# Fitting a helical minibinder to a PaaI family thioesterase

A tryptophan near the target's N terminus stands out in a site made largely of loops and rich in polar side chains. The target is a PaaI family thioesterase from a Planctomycetales bacterium, and its partner is a 73-residue minibinder. Structures and outcomes here are all computed: a prediction, not an assay, settles each verdict.

Target sequence: MSHLWSSHQVTAKQPNSRMCFICGLQNDKGMQAEFYEVDSNQVIGVFHASEHFQGYPGRLHGGMASALLDECVGRAIRLTHGDTMWGVTIDLNVKFRKPVTLNEPLLVVGRIAEEKRRRFHGTGEILLPNGTVAVEANGTYLKMPIKDIAGFDPQHEAWEVIPKHEDPTEIRLPQRSFN

Starting binder: MKDFEELRKEAREAFRRLEQVYESYAEAVEKSPDLSEEEKKKLLEELMANFGYAQQHYFMFMRYLGRLERAEQ

Modelled complex:
């Protein structure tokens, strides 16, 4: 048994969209990140940021890191509410500890810290392969039922789960106390 | 290739076996009577980093297989 990392079983894949800069699969200018629900009550995104997203050369732009975290943490409401609820950002605090590398797959992790009737608090982090937390976020989100988004056309916006044969069935994360 | 499903299955099994080797060494380090706590911490940090890169390369390979499979369609 290992005390350095834990294995998390993938229990579901979350929908992508058409043109979102983070998860839009039809956006060839975006990251096309994919998000998975795991049995530890977390959302894990797998992303690959090309140099198109750099801030300083060789490093992910801080705004792009913030957008990744915002989306991942906001998506955590779906762990308890499925496709009936969206998280709409009220505020987001982001701490930049280490540069995020480009041109390789990395992980972003998000979870609900506290859920209230109309809002939830979430936290998340971007991980480097060596187990280091590179960027972390704390955010507050408004719970918005999907039915309240008039004019949203899920078919036109390609809001659907797109399974791939290579989707992970397990993801290993560093143990938080070791970082 | 017509056997992408088998290749993915084999790759997942291979990574699990590799993970078991990392786990065995981590346990040996943790239980060593000959290492100080400082030495154990350093070795375990190095091992964790090495494993993290192994998983990253495994994900890269799985994505590569996915791209090859889609290109054959």
């Amino acid at each position: 048994m290992s005390h350095l990392w834990s294995s998390h079983q993938v229990t579901a894949k979350q929908p992508n969209s058409r043109m979102c800069f983070i998860c839009g699969l039809q956006n060839d200018k975006g990251m096309q990140a994919e998000f998975y629900e795991v049995d530890s009550n977390q959302v894990i995104g797998v992303f690959h940021a090309s140099e198109h997203f750099q801030g300083y050369p060789g490093r992910l732009h801080g705004g792009m890191a913030s957008a990744l975290l915002d989306e991942c943490v906001g998506r955590a409401i779906r762990l308890t509410h499925g496709d009936t609820m969206w998280g709409v950002t009220i505020d987001l605090n982001v701490k930049f500890r280490k540069p995020v590398t480009l041109n390789e797959p990395l992980l972003v992790v998000g979870r609900i810290a506290e859920e209230k009737r109309r809002r939830f608090h979430g936290t998340g982090e971007i991980l480097l392969p060596n187990g280091t937390v590179a960027v972390e976020a704390n955010g507050t989100y408004l719970k918005m039922p999907i039915k309240d988004i008039a004019g949203f056309d899920p078919q036109h916006e390609a809001w659907e789960v797109i399974p791939k044969h290579e989707d992970p069935t397990e993801i290993r994360l560093p143990q938080r106390s070791f970082n | 290739m017509k056997d992408f499903e088998e290749l993915r299955k084999e790759a997942r099994e291979a990574f699990r076996r590799l993970e078991q080797v990392y786990e065995s060494y981590a346990e040996a380090v943790e239980k060593s009577p000959d290492l100080s706590e400082e030495e154990k911490k350093k070795l375990l940090e190095e091992l964790m980093a090495n494993f993290g890169y192994a998983q990253q390369h495994y994900f890269m390979f799985m994505r590569y297989l996915g791209r090859l499979e889609r290109a054959e369609q």

The binder's two helices meet the target's N terminus around W5, its loops at P105 and P129, and the stretch from K164 to R172. Each trial mutates the baseline, the best design so far, and is compared with it.

## Trial 1: E23→V + L44→V + Y53→D

The predicted effect of E23→V + L44→V + Y53→D on binding is strongly unfavorable. Binder V23 still rests against target W5. The shorter V44, however, loses target F178 and only grazes L4, while D53 gives up tyrosine's packing against target P129 and N130. Thinner packing in both places probably contributes, and the baseline stays.

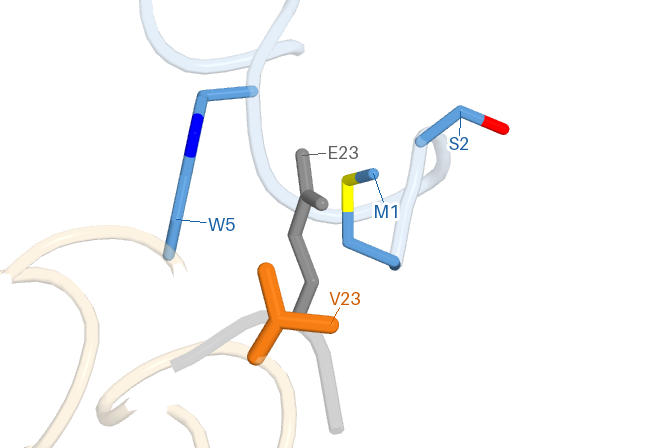
E23→V beside target M1, S2 and W5, with the old side chain gray, the new one orange and target residues blue. The close-ups each come from a single predicted structure, whose polar contacts are dashed; the discussion ignores those that don't recur across predictions.

## Trial 2: E30→R

All told, the E30→R variant is predicted to bind about as well as the baseline. Binder position 30 trades packing against target H3 for a hydrogen bond to the S2 backbone. Elsewhere, binder E19 and Y22 leave target W5, while the binder's M48 backbone gains a hydrogen bond to it. Gains and losses may cancel, and the mutation is not kept.

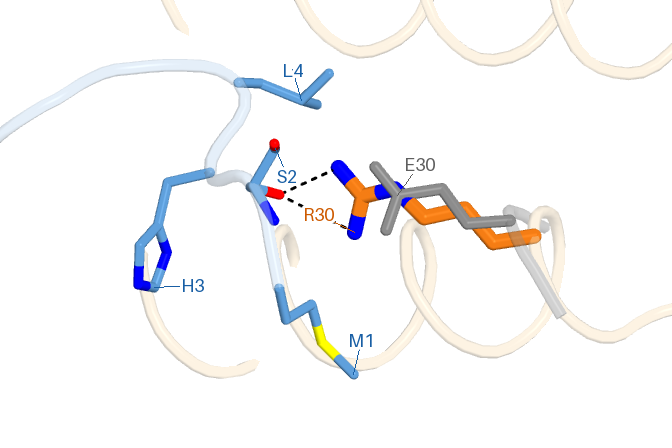
E30→R with target M1, S2, H3 and L4.

## Trial 3: E30→Q

Next is E30→Q, and the predicted call is little change in binding. Binder Q30 only brushes target M1, where glutamate lay against H3. Neither that contact nor the negative charge seems essential, and the baseline stands.

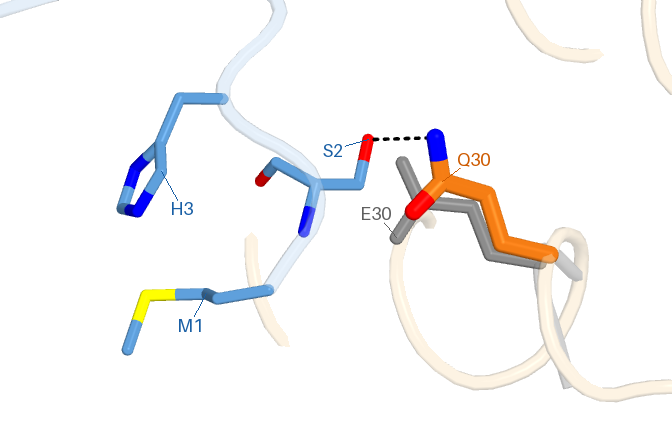
E30→Q with target M1, S2 and H3.

## Trial 4: R8→E + R12→N + F15→W

R8→E + R12→N + F15→W greatly weakens predicted binding. In the baseline, binder R8 hydrogen-bonds to target H165, R12 to the backbone of target H165 and D167, and F15 lies against target R172. The variant cannot be placed reliably, so its contacts are unknown. Removing positive charge beside an acidic stretch is a plausible cause, and the set is dropped.

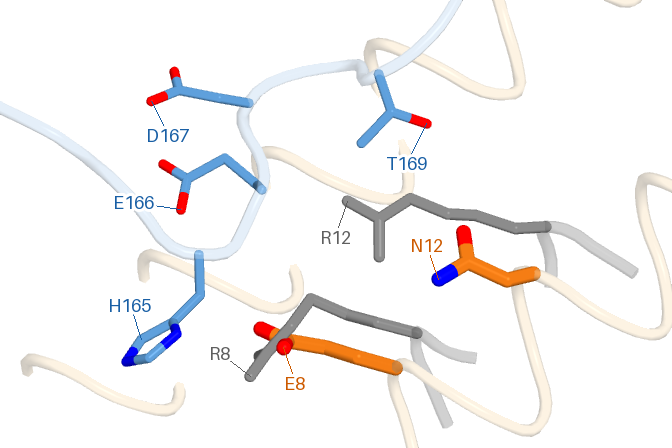
R8→E and R12→N with target H165, E166, D167 and T169.

## Trial 5: R8→F + D34→K + F59→L

With R8→F + D34→K + F59→L, the complex is expected to hold much as before. Binder F8 loses arginine's hydrogen bond but still covers target H165 and E166, suggesting that packing suffices here. Binder position 34 remains without a lasting contact, and position 59 shifts from target I171 to P105. The baseline is unchanged.

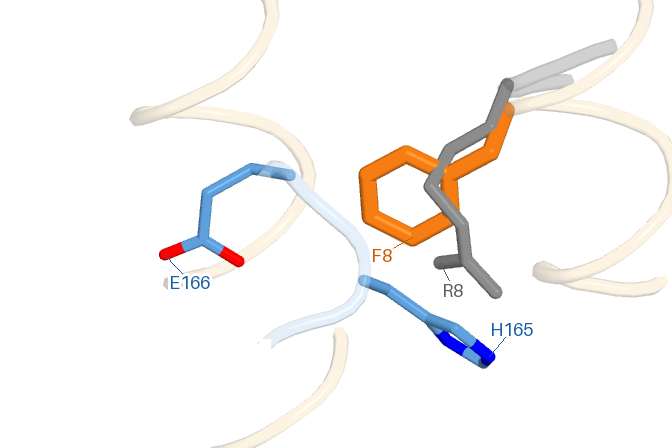
R8→F with target H165 and E166.

## Trial 6: M48→L + Y53→A + G66→H

For M48→L + Y53→A + G66→H, the computed call on binding is strongly unfavorable. Beforehand, binder M48 touches target L4 and P174, Y53 covers target P129 and N130, and G66 skims target E166. No dependable arrangement emerges afterward. Losing the aromatic ring or crowding the glycine's position could be responsible, and none of the mutations is kept.

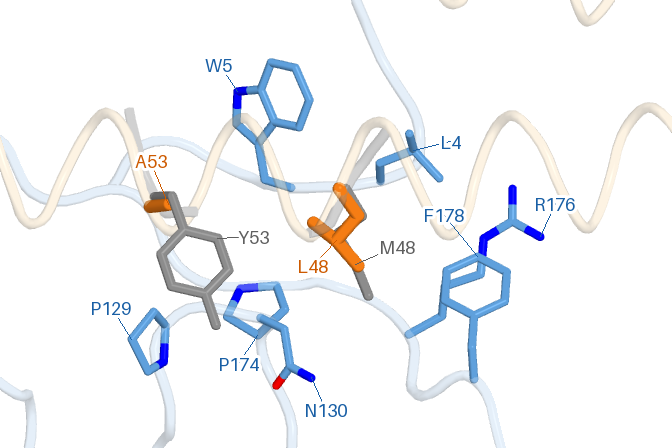
M48→L and Y53→A with target L4, W5, P129, N130 and P174.

## Trial 7: Y22→V + Y53→Q + F59→L

All told, the Y22→V + Y53→Q + F59→L variant is predicted to bind more weakly. Binder V22 keeps contact with target W5, but Q53 scarcely reaches target P129 and L59 leaves target I171. Binder Q56 also loses its hydrogen bond to the target's P105 backbone. Since F59→L was tolerated in trial 5, suspicion falls more on the lost tyrosines. The baseline stays.

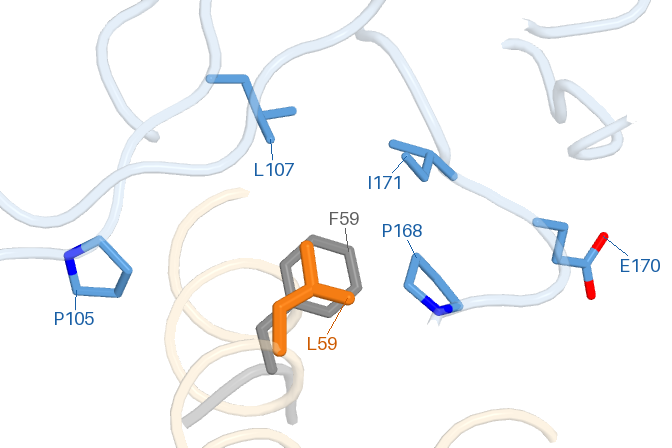
F59→L with target P105, L107, P168 and I171.

## Trial 8: E19→L + E45→I + Y53→I

Consider E19→L + E45→I + Y53→I, where the predicted call is reduced binding. Binder L19 still touches target R172, but cannot make glutamate's salt bridge to it or its hydrogen bond to W5. Binder I53 retains only a glancing contact with target P129. New packing between binder I45 and target F178 apparently fails to compensate, and the set is discarded.

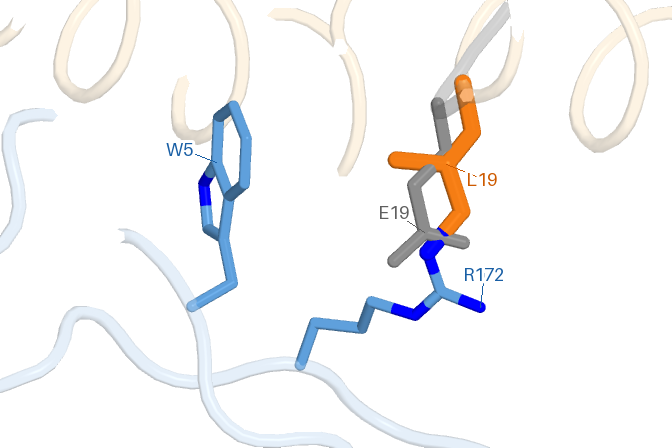
E19→L with target W5 and R172.

## Trial 9: E23→P + E45→D + G66→A

E23→P + E45→D + G66→A sharply weakens modelled binding. Of the original binder residues, only E23 makes a firm contact, with target W5, and the variant's placement is too uncertain to interpret. Proline lacks the backbone NH needed for helical hydrogen bonding, so it may distort the first helix, although the other mutations could contribute. The baseline holds.

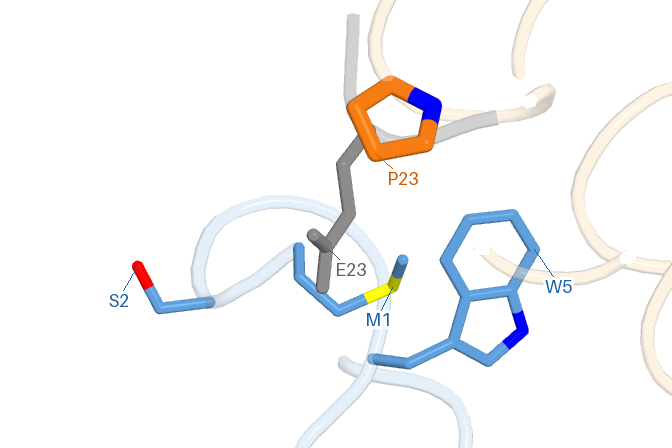
E23→P with target M1, S2 and W5.

## Trial 10: M48→S

Owing to M48→S, the complex is predicted to strengthen. Methionine in the binder's second helix lay against target L4 and P174. Serine keeps the L4 contact and hydrogen-bonds to target W5 through both side chain and backbone. Binder A26 also meets L4, while E19 and Y22 release W5.

The backbone bond appeared in trial 2 without benefit, so the small hydroxyl side chain is the likelier source of the gain. M48→S enters the baseline.

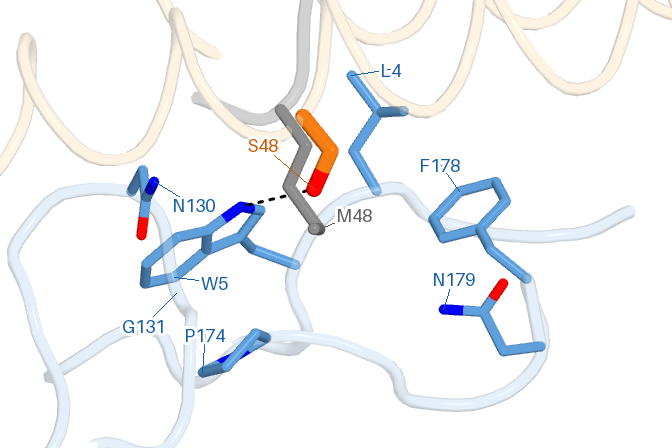
M48→S with target L4, W5, N130 and P174.

## Trial 11: R16→Q + A49→G + F51→W

The predicted verdict on R16→Q + A49→G + F51→W is unfavorable for binding. Binder Q16 loses the salt bridge to target E170, and G49 loses most of alanine's contact with target N130. The larger binder W51 meets target W5 and R172, just as phenylalanine did. The missing charge pair and glycine's poor helix propensity may both matter, and the set is dropped.

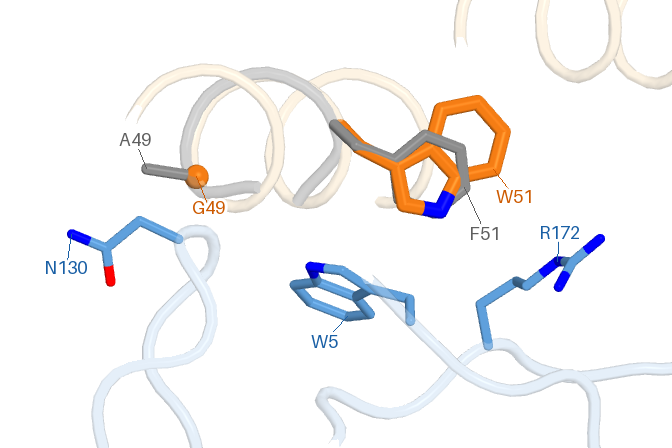
F51→W and A49→G with target W5, N130 and R172.

## Trial 12: E27→T + K41→Y + G52→I

Overall, the E27→T + K41→Y + G52→I variant is expected to bind much like the baseline. Binder T27 stays off the interface, Y41 settles against target F178, and I52 reaches target N130, R172, L173 and P174. Meanwhile binder R8, R12 and F15 each lose some contact, which may offset the added packing. Nothing is carried forward.

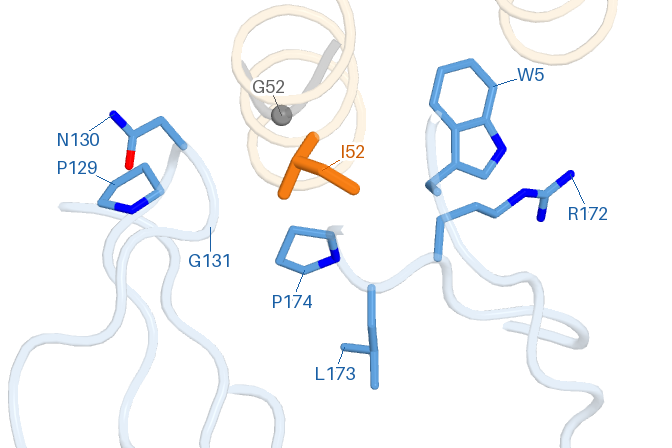
G52→I with target N130, R172, L173 and P174.

## Trial 13: R12→H + E23→I + Y53→F

Turning to R12→H + E23→I + Y53→F, the predicted call is weaker binding. Binder H12 hydrogen-bonds to target E170 instead of the H165 and D167 backbone. Binder I23 exchanges a hydrogen bond to target H3 for packing against M1, and target L4 loses contact with binder A26 and L47. Binder F53 preserves tyrosine's contacts, making the other mutations likelier causes. The baseline stays.

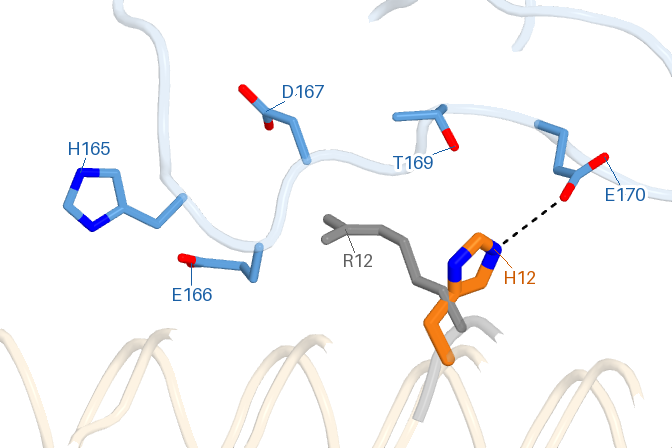
R12→H with target H165, D167 and E170.

## Trial 14: L47→Y

L47→Y weakens predicted binding to the target. Binder L47 nestles against target L4, whereas tyrosine finds no lasting partner. The larger, more polar ring presumably fits this aliphatic contact poorly, and leucine is retained.

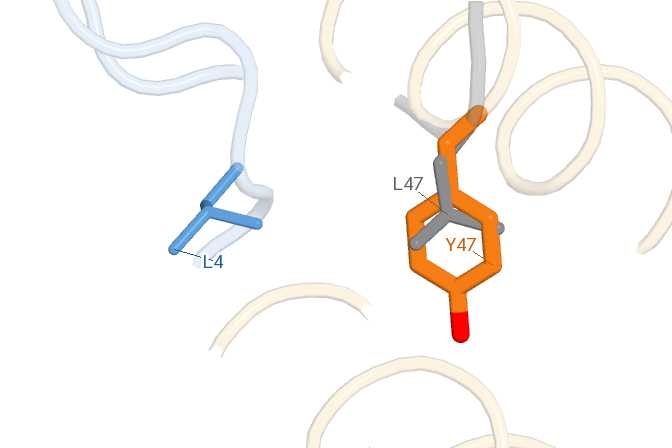
L47→Y with target L4.

## Trial 15: F15→T

After F15→T, the modelled complex is about as strong as before. Binder T15 no longer reaches target R172, and binder R8 and R12 lose their hydrogen bonds. New contacts may compensate, including a salt bridge from binder E30 to target R176 and a hydrogen bond from binder E23 to target S2. The baseline keeps F15.

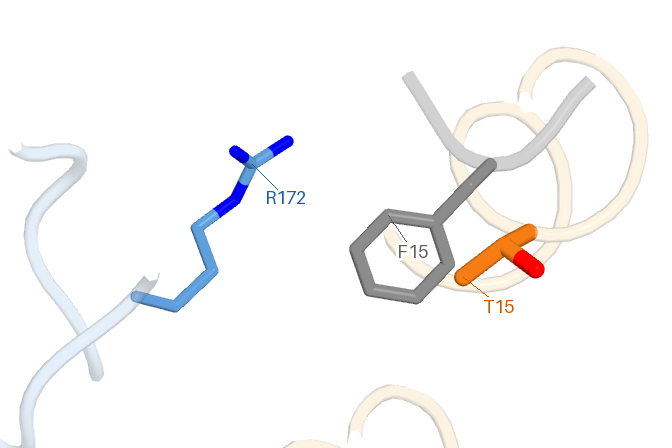
F15→T with target R172.

## Trial 16: R8→F + E30→R + Q56→A

For R8→F + E30→R + Q56→A, the computed call on binding is favorable. Binder F8 covers target H165 and E166 without arginine's hydrogen bond, and R30 maintains contact with target S2. Binder A56 keeps only the contact with target P129, giving up hydrogen bonds to E104 and the P105 backbone.

The contacts do not explain the gain. R8→F and E30→R appeared in neutral trials, but on an earlier baseline, so Q56→A cannot take sole credit. All three mutations are carried forward.

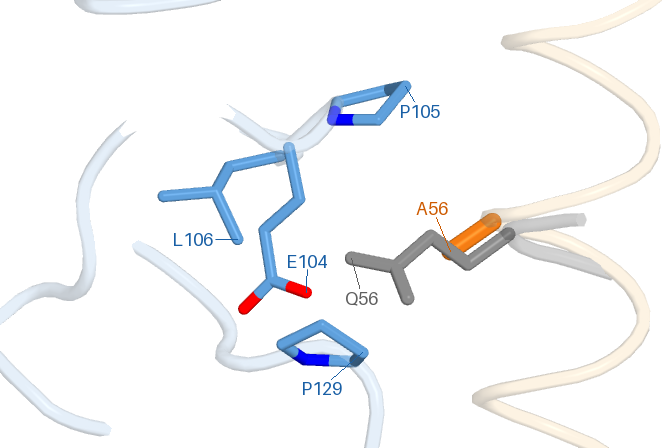
Q56→A with target E104, P105 and P129.

## Trial 17: E23→I + G66→A + R70→E

All told, the E23→I + G66→A + R70→E variant is predicted to bind far more weakly. Binder E23 lay against target H3 and L4 and hydrogen-bonded to the L4 backbone, whereas I23 merely grazes M1. Binder A66 now presses on target E166, and E70 loses arginine's salt bridge to that residue. Losing polar anchors at both ends of the site is a plausible cause, and the set is rejected.

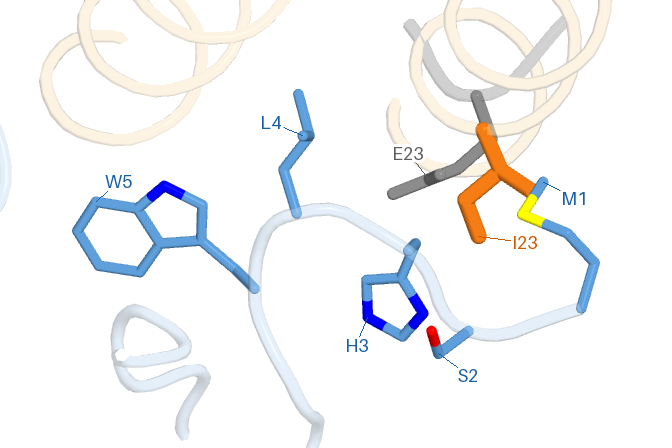
E23→I with target M1, H3 and L4.

## Trial 18: E5→D + E23→N + M60→E

Now take E5→D + E23→N + M60→E, where the predicted call is enhanced binding. Binder D5 turns a faint contact with target H165 into a hydrogen bond. Binder N23 packs less against target L4 but keeps the bond to its backbone and the contact with H3. Binder E60 stays against target P105 while leaving E104, and binder E19 gains packing against target R172. The new hydrogen bond may help, though no mutation is isolated. All three join the baseline.

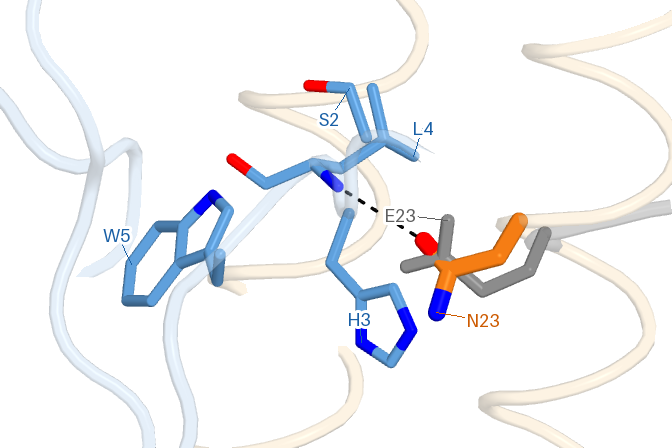
E23→N with target S2, H3, L4 and W5.

## The resulting design

The best design carries E5→D + R8→F + E23→N + E30→R + M48→S + Q56→A + M60→E. It is predicted to bind far better than the starting design, and its interface is modelled with confidence.

Final binder: MKDFDELFKEAREAFRRLEQVYNSYAEAVRKSPDLSEEEKKKLLEELSANFGYAQAHYFEFMRYLGRLERAEQ

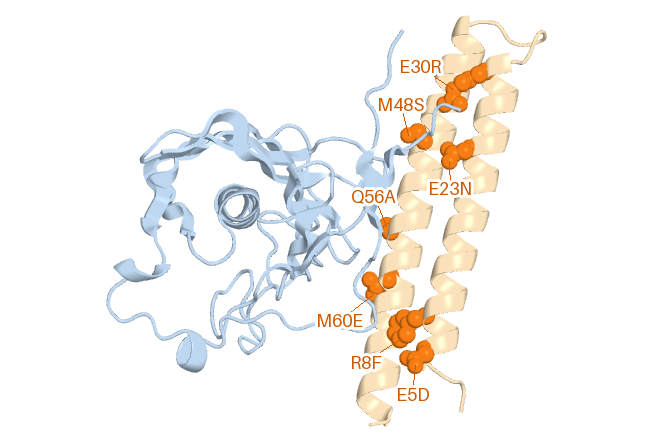
The whole final complex, with the target pale blue, the binder pale orange and side chains that differ from the start as orange spheres.

## What this target wants from a binder

The clearest lessons come from single mutations facing the target's N terminus. The predictions favor a small hydrogen-bonding serine at binder position 48 for target W5, and leucine over tyrosine at 47 for target L4. Combined mutations also suggest a polar residue at binder position 23 that can bond to the L4 backbone.

Along the target's H165 to R172 stretch, the favored designs pair charges: binder R16 with target E170, binder E19 with target R172, and binder R70 with target E166. Binder R12 and Q55 hydrogen-bond to the target backbone, D5 and E69 bond to target H165, and F8, F51 and F59 supply aromatic packing. At target P129, the favored binder pairs aromatic Y53 with a small A56.

The predictions disfavor sets that put a branched hydrophobic residue or proline at binder position 23, replace R12 or Y53, enlarge G66, or break those salt bridges. These cautions are less certain, because each such mutation is tested only alongside others.